Designing a minibinder against an Alicyclobacillus FeS cluster biogenesis protein

The starting design is a helical minibinder of 91 residues that rests its first and fifth helices against a surface of strands and loops. Its target is an FeS cluster biogenesis domain-containing protein from Alicyclobacillus, possibly just one domain of it.

Target sequence: MMMMLLTERCSHQLSKVQLAKDSYIRLSAEYEGGGCGCSVAVQMKVDERISEDECSVANGISFLMDKHSQAVLGDSVFELDFKDHLGYVLKTPNETLAYGIRLEQ

Starting binder sequence: NPFFKSIEDLLEELYEIFGQFVDDEEFKELLEKFAESGSEEDLQQLLAFLMKKGKENEEIREVLKEIRQRYNEELFAKIIRVARHFIRRFQ

The predicted pose of the binder on its target:
Amino acid sequence: MMMMLLTERCSHQLSKVQLAKDSYIRLSAEYEGGGCGCSVAVQMKVDERISEDECSVANGISFLMDKHSQAVLGDSVFELDFKDHLGYVLKTPNETLAYGIRLEQ
Amino acid sequence: NPFFKSIEDLLEELYEIFGQFVDDEEFKELLEKFAESGSEEDLQQLLAFLMKKGKENEEIREVLKEIRQRYNEELFAKIIRVARHFIRRFQ
Repeated sequence: MMMMLLTERCSHQLSKVQLAKDSYIRLSAEYEGGGCGCSVAVQMKVDERISEDECSVANGISFLMDKHSQAVLGDSVFELDFKDHLGYVLKTPNETLAYGIRLEQ
Repeated sequence: NPFFKSIEDLLEELYEIFGQFVDDEEFKELLEKFAESGSEEDLQQLLAFLMKKGKENEEIREVLKEIRQRYNEELFAKIIRVARHFIRRFQ
């Protein structure tokens, strides 16, 4: 259902992070703001897996999404990118969903 | 570089341009107002600021030109998204 892909830039950036054995990266998403309602707040943090999580592995890194975040982001192939002036960037084939994401530990 | 550039590339450049003004208090006020309201009036004020402050900056001029040329309801919604993500840096 969820499929994570990493750009080469993102993989390189994540290789600098000291992840403990059996650590996961959680993508959390919430609808944000009023008005048009088009914004999604996305967080990345190191976390433990729970039974309800969807899990996808990319470049040996396991990514998690809970049911709420799956409902917010929908079914898609997600590409995680990184650029120095943008931070982590979450994309689908059709659009960029979030910019300026930081990995919280 | 804007020729054949996707809308998504344009939006990434806009985010980077916002970063050039992160310490400007007038910019912060304009951007936060736009991000909160989601109104075209507040966007126009924000873009006017960028045009004024960046008039000698070719990259800013090109981005603003591309936004004007490609402007529609979908691009507007995506510009709001960029602004709302960017203001998290002020929190």

On the binder's helix 1, Glu8 hydrogen-bonds to target Thr96, Glu12 forms salt bridges with target Lys83 and Lys91, Tyr15 lies against target Leu86 and Tyr99, and Glu16 meets target His85 and Leu86. On helix 5, Arg81 pairs with target Glu95, Val82 touches target Tyr99, Arg84 reaches target Ser39, and the binder's own His85 hydrogen-bonds to the backbone of target Val40.

Every structure and outcome here is computed, with a model's score for the interface standing in for any experiment. Each variant is made from, and compared with, the best design so far, called the template. Swaps always refer to binder residues.

1. What does R88E, a charge reversal on helix 5, do? Prediction: The variant is far inferior by the score. Binder Arg88 only grazes target Glu32, Ala41, Val42 and Gln43, yet with glutamate there the model cannot place the binder reliably. A negative charge near Glu32 may be repelled where a positive one is welcome. The template keeps Arg88.

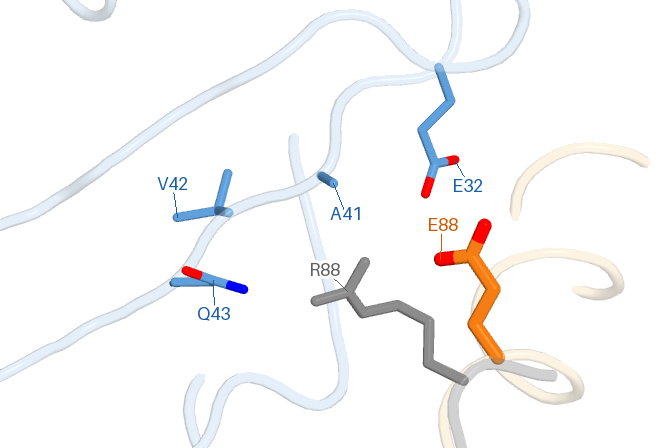
R88E near target Glu32, Ala41, Val42 and Gln43, with the old side chain in gray, the new one in orange and target residues in blue. These views use one predicted model apiece and draw its polar contacts as dashes; the discussion ignores those that don't recur across predictions.

2. How does H85I, on helix 5, fare? Prediction: It is predicted to bind far worse, and no dependable binding position emerges. Binder His85 hydrogen-bonds to the backbone of target Val40 and sits against Ala98 and Tyr99. Isoleucine cannot make that bond, and its branched shape may fit poorly so close to the target's backbone. The swap is dropped.

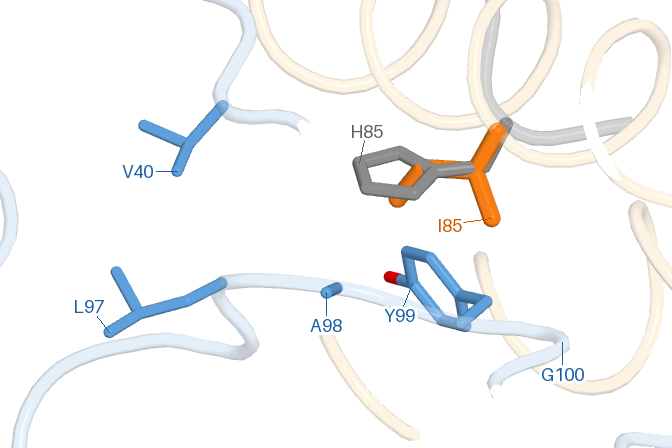
H85I laid onto the template's pose, near target Val40, Ala98 and Tyr99.

3. What follows from making E12M and E16L together on helix 1? Prediction: The pair is computed to be highly unfavorable, leaving the binder's placement uncertain. Binder Glu12 has salt bridges to target Lys83 and Lys91, while Glu16 touches target His85 and Leu86. Nonpolar replacements leave the lysines without their partner, a plausible cost, although the two swaps cannot be judged separately. Both glutamates stay.

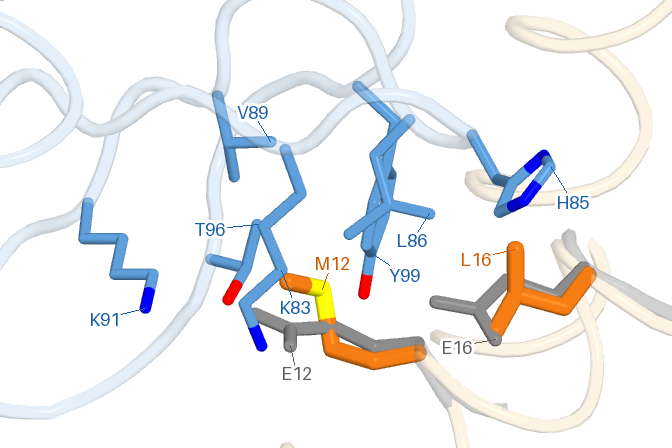
E12M and E16L laid onto the template's pose, near target Lys83, His85, Leu86 and Lys91.

4. What is the effect of Y15V on helix 1? Prediction: The variant falls far below the template by the score, with no trustworthy model of the complex. The ring of binder Tyr15 spans target Leu86 and Tyr99. Valine is hydrophobic, but probably too short to cover the same patch. The template is unchanged.

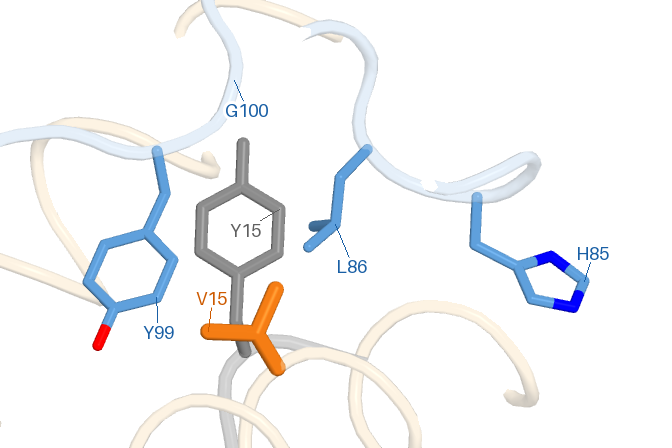
Y15V beside target His85, Leu86, Tyr99 and Gly100.

5. How does H85Y compare with the template? Prediction: It is predicted to bind much worse, and the model settles on no convincing arrangement. Tyrosine keeps a ring at binder position 85, but it is longer than histidine and unlikely to reproduce the bond to target Val40. Together with the isoleucine result, this suggests a cramped site beside target Ala98 and Tyr99. Histidine is retained.

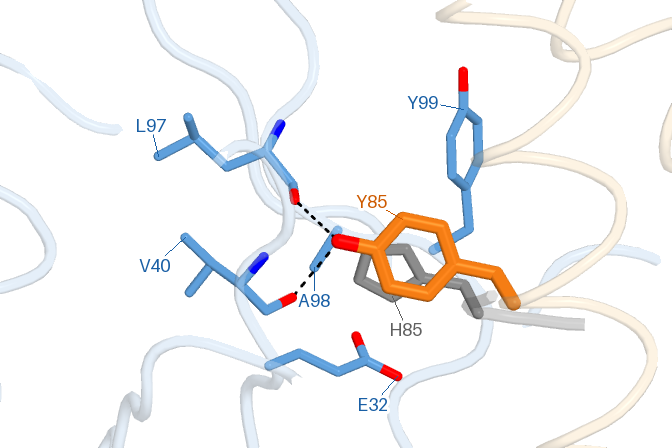
H85Y near target Val40, Leu97, Ala98 and Tyr99.

6. What happens when Y15F removes a hydroxyl group? Prediction: The variant is superior by the score. Binder Phe15 keeps the contacts with target Leu86 and Tyr99 and adds Gly100. On helix 5, binder Arg81 now touches target Tyr99, binder His85 hydrogen-bonds to that residue's backbone, and Arg88 meets target Ala41. The hydroxyl has no evident bonding partner in the starting design, so a plain ring may seat better on this nonpolar patch. Y15F joins the template.

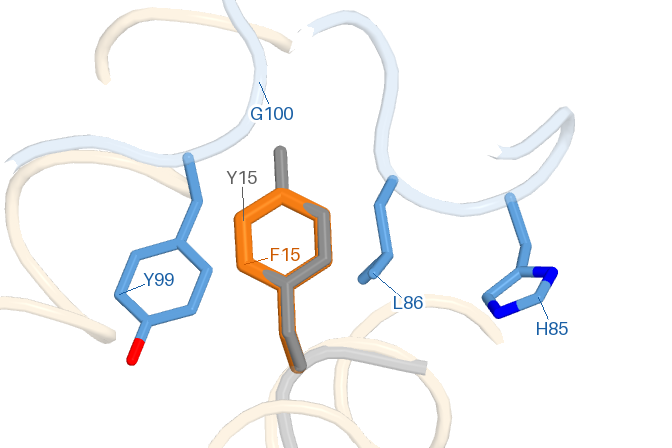
Y15F beside target His85, Leu86, Tyr99 and Gly100.

7. What comes of I80T on helix 5? Prediction: The swap is computed to be unfavorable. Binder Ile80 brushes Cys36 and Gly37 in a target loop, whereas threonine makes no lasting contact, and binder Arg81 loses touch with target Tyr99. The smaller, more polar side chain may support this edge less well, and threonine is also a mediocre helix former. Ile80 stays.

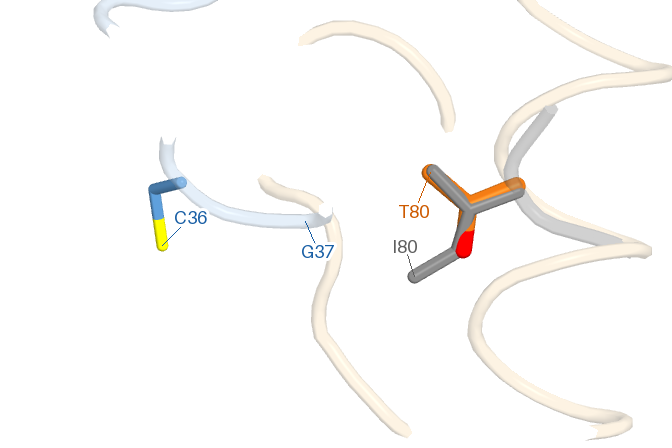
I80T near target Cys36 and Gly37.

8. How does G19Y, on helix 1, change things? Prediction: The variant is predicted to bind far better. Binder Gly19 has no regular contact with the target, but tyrosine reaches target His85. Binder Arg89 also gains a hydrogen bond to the backbone of that histidine and a contact with target Leu86. The new ring seems to extend the interface over this loop, and replacing a flexible glycine may steady the helix. G19Y is carried forward.

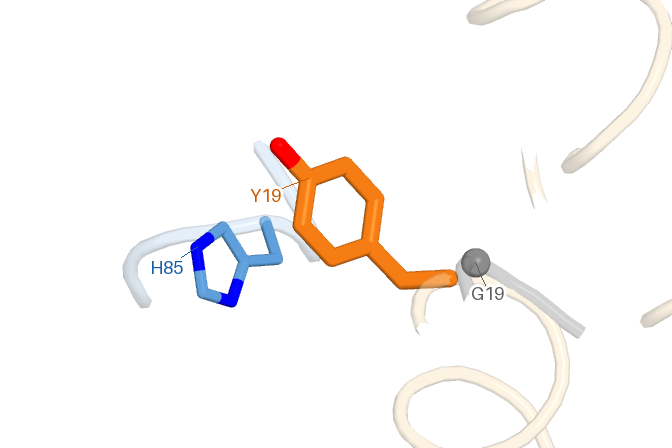
G19Y beside target His85.

9. What does R89Y do near the end of helix 5? Prediction: The variant is about level with the template by the score. Binder Arg89 hydrogen-bonds to the backbone of target His85, but its charge lies near that of target Arg102. Tyrosine gives up that bond, removes the like charge and rests against target Leu86, Gly87, Gly100 and Arg102, while binder Arg88 loses contact with target Ala41. Gains and losses appear to cancel, and Arg89 remains.

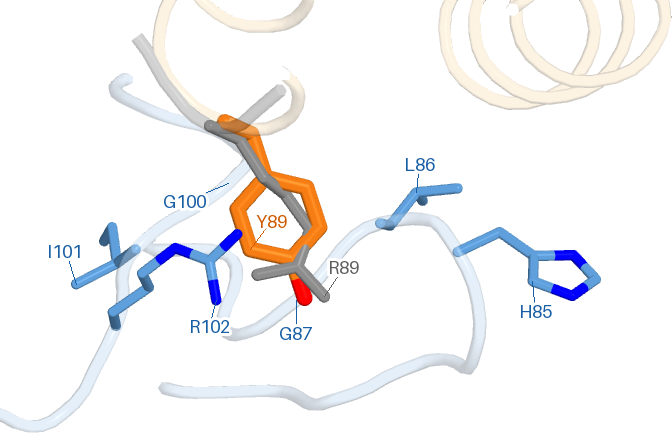
R89Y among target His85, Leu86, Gly87, Gly100 and Arg102.

10. What is the result of E8Y on helix 1? Prediction: It is computed to be strongly unfavorable, and the binder's position becomes unclear. Binder Glu8 lies against target Glu95 and hydrogen-bonds to both the backbone and the side chain of Thr96. A carboxylate suits that pairing, which a bulky ring with a single hydroxyl probably cannot copy. Glu8 is kept.

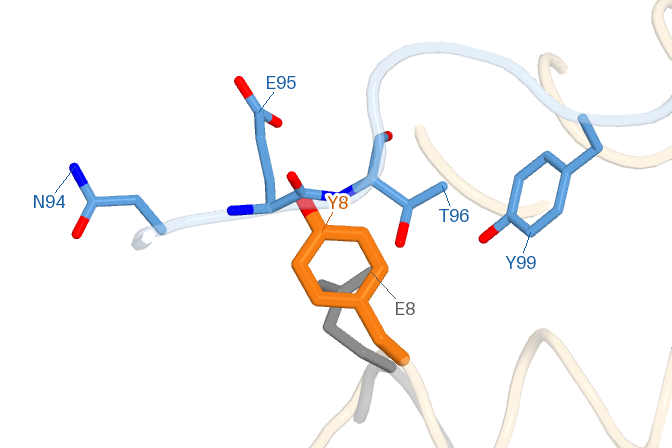
E8Y laid onto the template's pose, near target Asn94, Glu95, Thr96 and Tyr99.

11. How do K5E on helix 1 and H85G on helix 5 fare together? Prediction: The pair is superior by the score. Binder position 5 has no steady contact before or after. Gly85 gives up the histidine's bonds to target Val40 and Tyr99 and only skims Tyr99 and Gly100. Meanwhile, binder Arg88 gains hydrogen bonds to the backbone of target Tyr99 and, through its own backbone, to Arg102. Binder Arg89 bonds to the backbone of target Asp84 and no longer holds its charge near Arg102, though the arginines let go of target Ala41 and Leu86. Glycine may make room where isoleucine and tyrosine crowd, but neither swap is tested alone, so the gain belongs to the pair. Both enter the template.

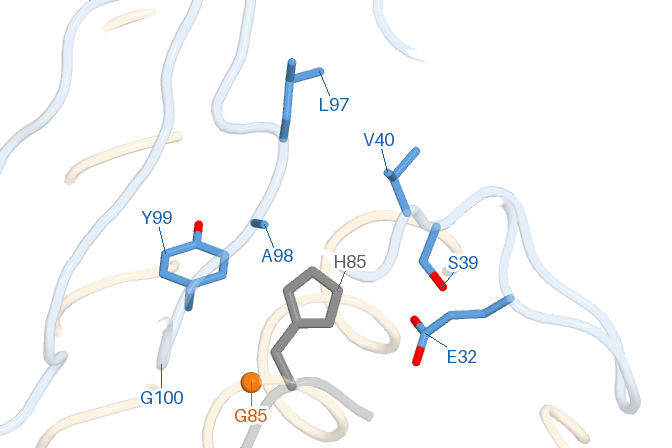
H85G near target Val40, Ala98, Tyr99 and Gly100.

12. What does F90Y, which adds a hydroxyl at the tip of helix 5, do? Prediction: The swap is computed to be roughly neutral. Either ring at binder position 90 leans on target His85, and tyrosine adds a hydrogen bond to its backbone. Binder Arg89 also picks up contacts with target His85 and Leu86. These additions bring no clear benefit, perhaps because a bond at an exposed edge merely replaces one to water. Phe90 stays.

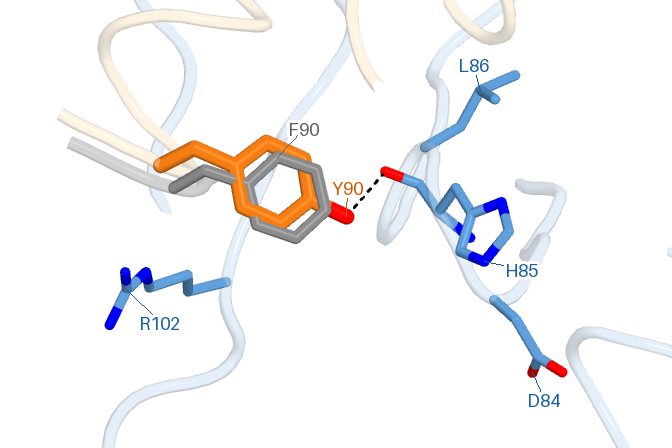
F90Y near target Asp84, His85, Leu86 and Arg102.

13. How do S6T and R89Y perform on the current template? Prediction: This variant is predicted to bind worse. Binder position 6 stays clear of the target with either residue. Tyr89 lies across target His85, Leu86, Gly87, Gly100 and Arg102, but forfeits the arginine's bonds to the backbone of Asp84 and His85. Binder Arg88 loses its bonds to target Tyr99 and Arg102, and binder Glu12 ends up near the like charge of target Asp81. The lost bonds are a likely cause, though this variant alone cannot clear S6T. Neither swap is kept.

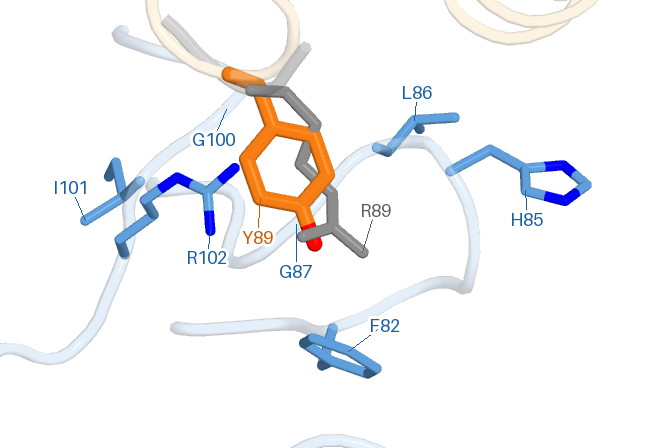
R89Y, made together with S6T, among target His85, Leu86, Gly87, Gly100 and Arg102.

14. And R89Y by itself on this template? Prediction: It is inferior by the score, so S6T is not needed for a decline. The same hydrogen bonds from binder positions 88 and 89 vanish, Glu12 again nears target Asp81, and binder Glu16 loses a contact with target His85. The swap is neutral in variant 9, before the bonds to target Asp84 and Tyr99 from these arginines appear, which suggests that it now has more to disrupt. Arg89 is retained.

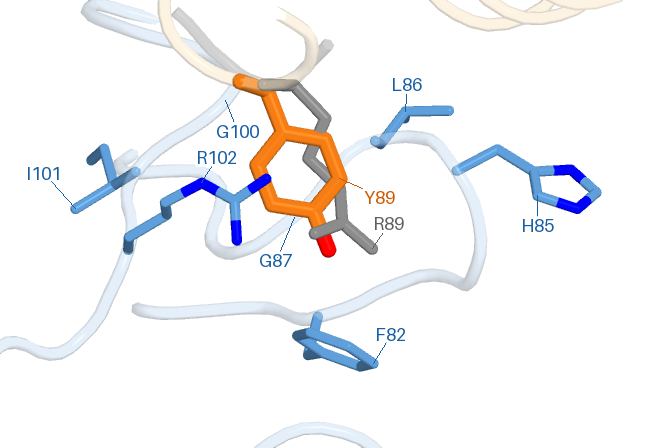
R89Y among target Phe82, His85, Leu86, Gly87, Gly100 and Arg102.

15. What does F15V do to the template? Prediction: The variant is predicted to bind far worse. Binder Val15 still touches target His85 and Leu86 but, unlike phenylalanine, misses Tyr99. The losses spread: binder Glu12 drops its salt bridge to target Lys91, Glu8 leaves target Glu95, and Arg89 leaves target Gly100. As with Y15V, the inference is that this position needs the reach of a ring. Phe15 stays.

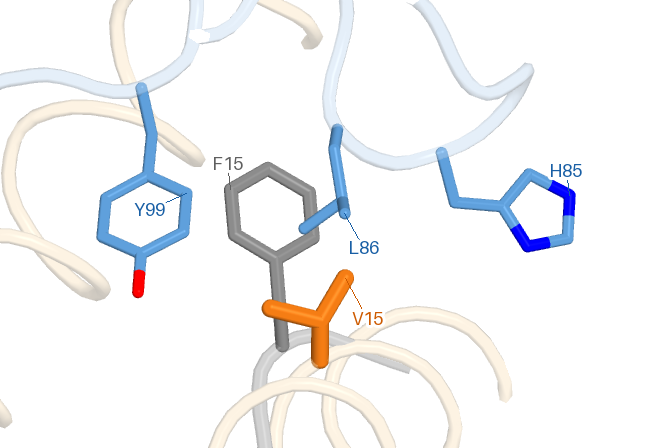
F15V beside target His85, Leu86 and Tyr99.

16. What happens with A77R and R89Y combined on helix 5? Prediction: The combination is computed to be unfavorable. Binder Arg77 makes fuller contact with target Cys38 than alanine does. Tyr89, however, again lacks the bonds to target Asp84 and His85, and Arg88 again loses its bonds to target Tyr99 and Arg102. The pattern resembles R89Y alone, and the added contact does not rescue it. Both swaps are dropped.

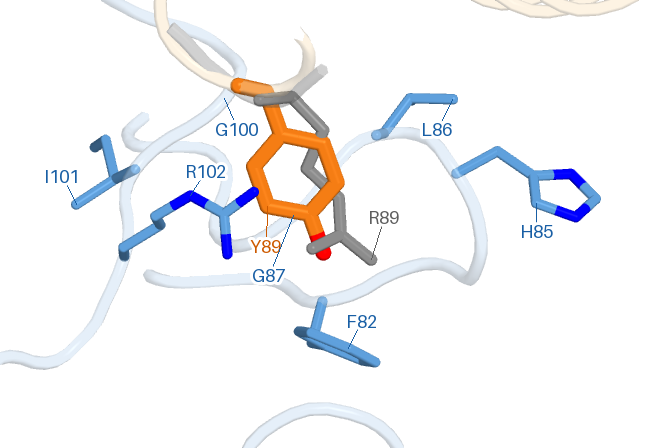
R89Y, made together with A77R, among target His85, Leu86, Gly87, Gly100 and Arg102.

17. What does A77R do alone? Prediction: The score is essentially unchanged. Binder Ala77 lightly touches target Cys38, and arginine trades this for an equally faint contact with Cys36. This glycine-rich loop seems to give the long, charged side chain little to hold, and the result points to R89Y as the liability in variant 16. Ala77 remains.

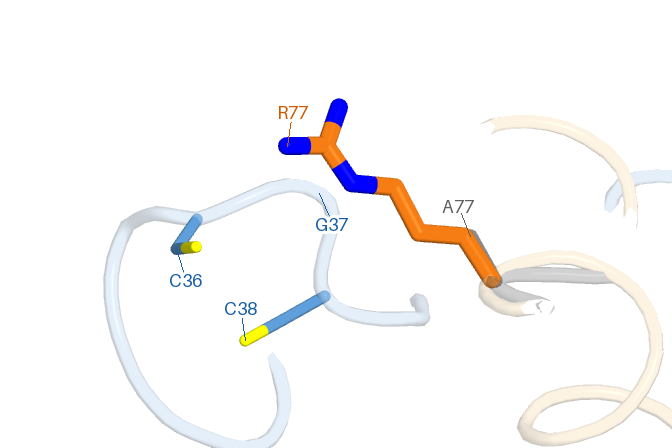
A77R near target Cys36, Gly37 and Cys38.

18. What is the effect of E25P on helix 2? Prediction: The variant is predicted to bind about as well as the template. Neither glutamate nor proline at binder position 25 engages the target. Proline often disturbs a helix, but here it leaves no evident mark on the interface. The swap is not adopted.

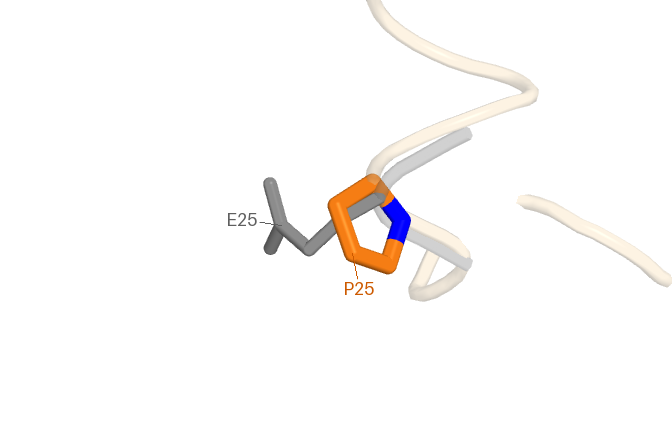
E25P, with no target residue close enough to be drawn.

The best design overall is variant 11, which carries K5E, Y15F, G19Y and H85G. It is far superior to the start by the score, and its interface is modelled with confidence.

Final binder sequence: NPFFESIEDLLEELFEIFYQFVDDEEFKELLEKFAESGSEEDLQQLLAFLMKKGKENEEIREVLKEIRQRYNEELFAKIIRVARGFIRRFQ

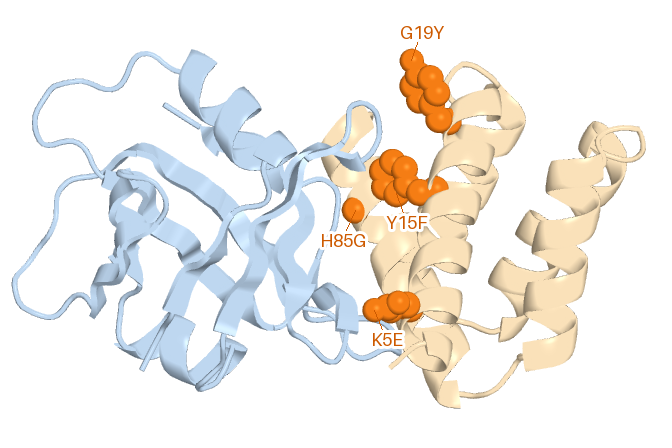
The final complex, with the target in pale blue, the binder in pale orange and the side chains that differ from the start as orange spheres.

On helix 1, the predictions favor aromatic rings beside a set of acidic side chains. Phenylalanine at binder position 15 covers target His85, Leu86 and Tyr99, and tyrosine at 19 extends the cover over His85. Glu8 hydrogen-bonds to target Thr96, Glu12 pairs with Lys83 and Lys91, and Glu16 hydrogen-bonds to His85.

On helix 5, they favor arginines that meet the target's acids and exposed backbone. In the final model, binder Arg88 pairs with target Glu32 and bonds to the backbone of Tyr99, while Arg89 bonds to the backbone of Asp84 and His85. Binder Arg81 holds target Glu95, Arg84 bonds to Ser39 and Val82 rests on Tyr99, although these positions are never varied. Glycine suits binder position 85, at least alongside K5E, and either phenylalanine or tyrosine serves at 90.

The predictions argue against valine at binder position 15, tyrosine at 8, nonpolar residues at 12 and 16 together, threonine at 80, isoleucine or tyrosine at 85, and glutamate at 88. They also disfavor tyrosine at 89 once the arginines at 88 and 89 have their backbone bonds in place, even though the ring touches more of the target's surface.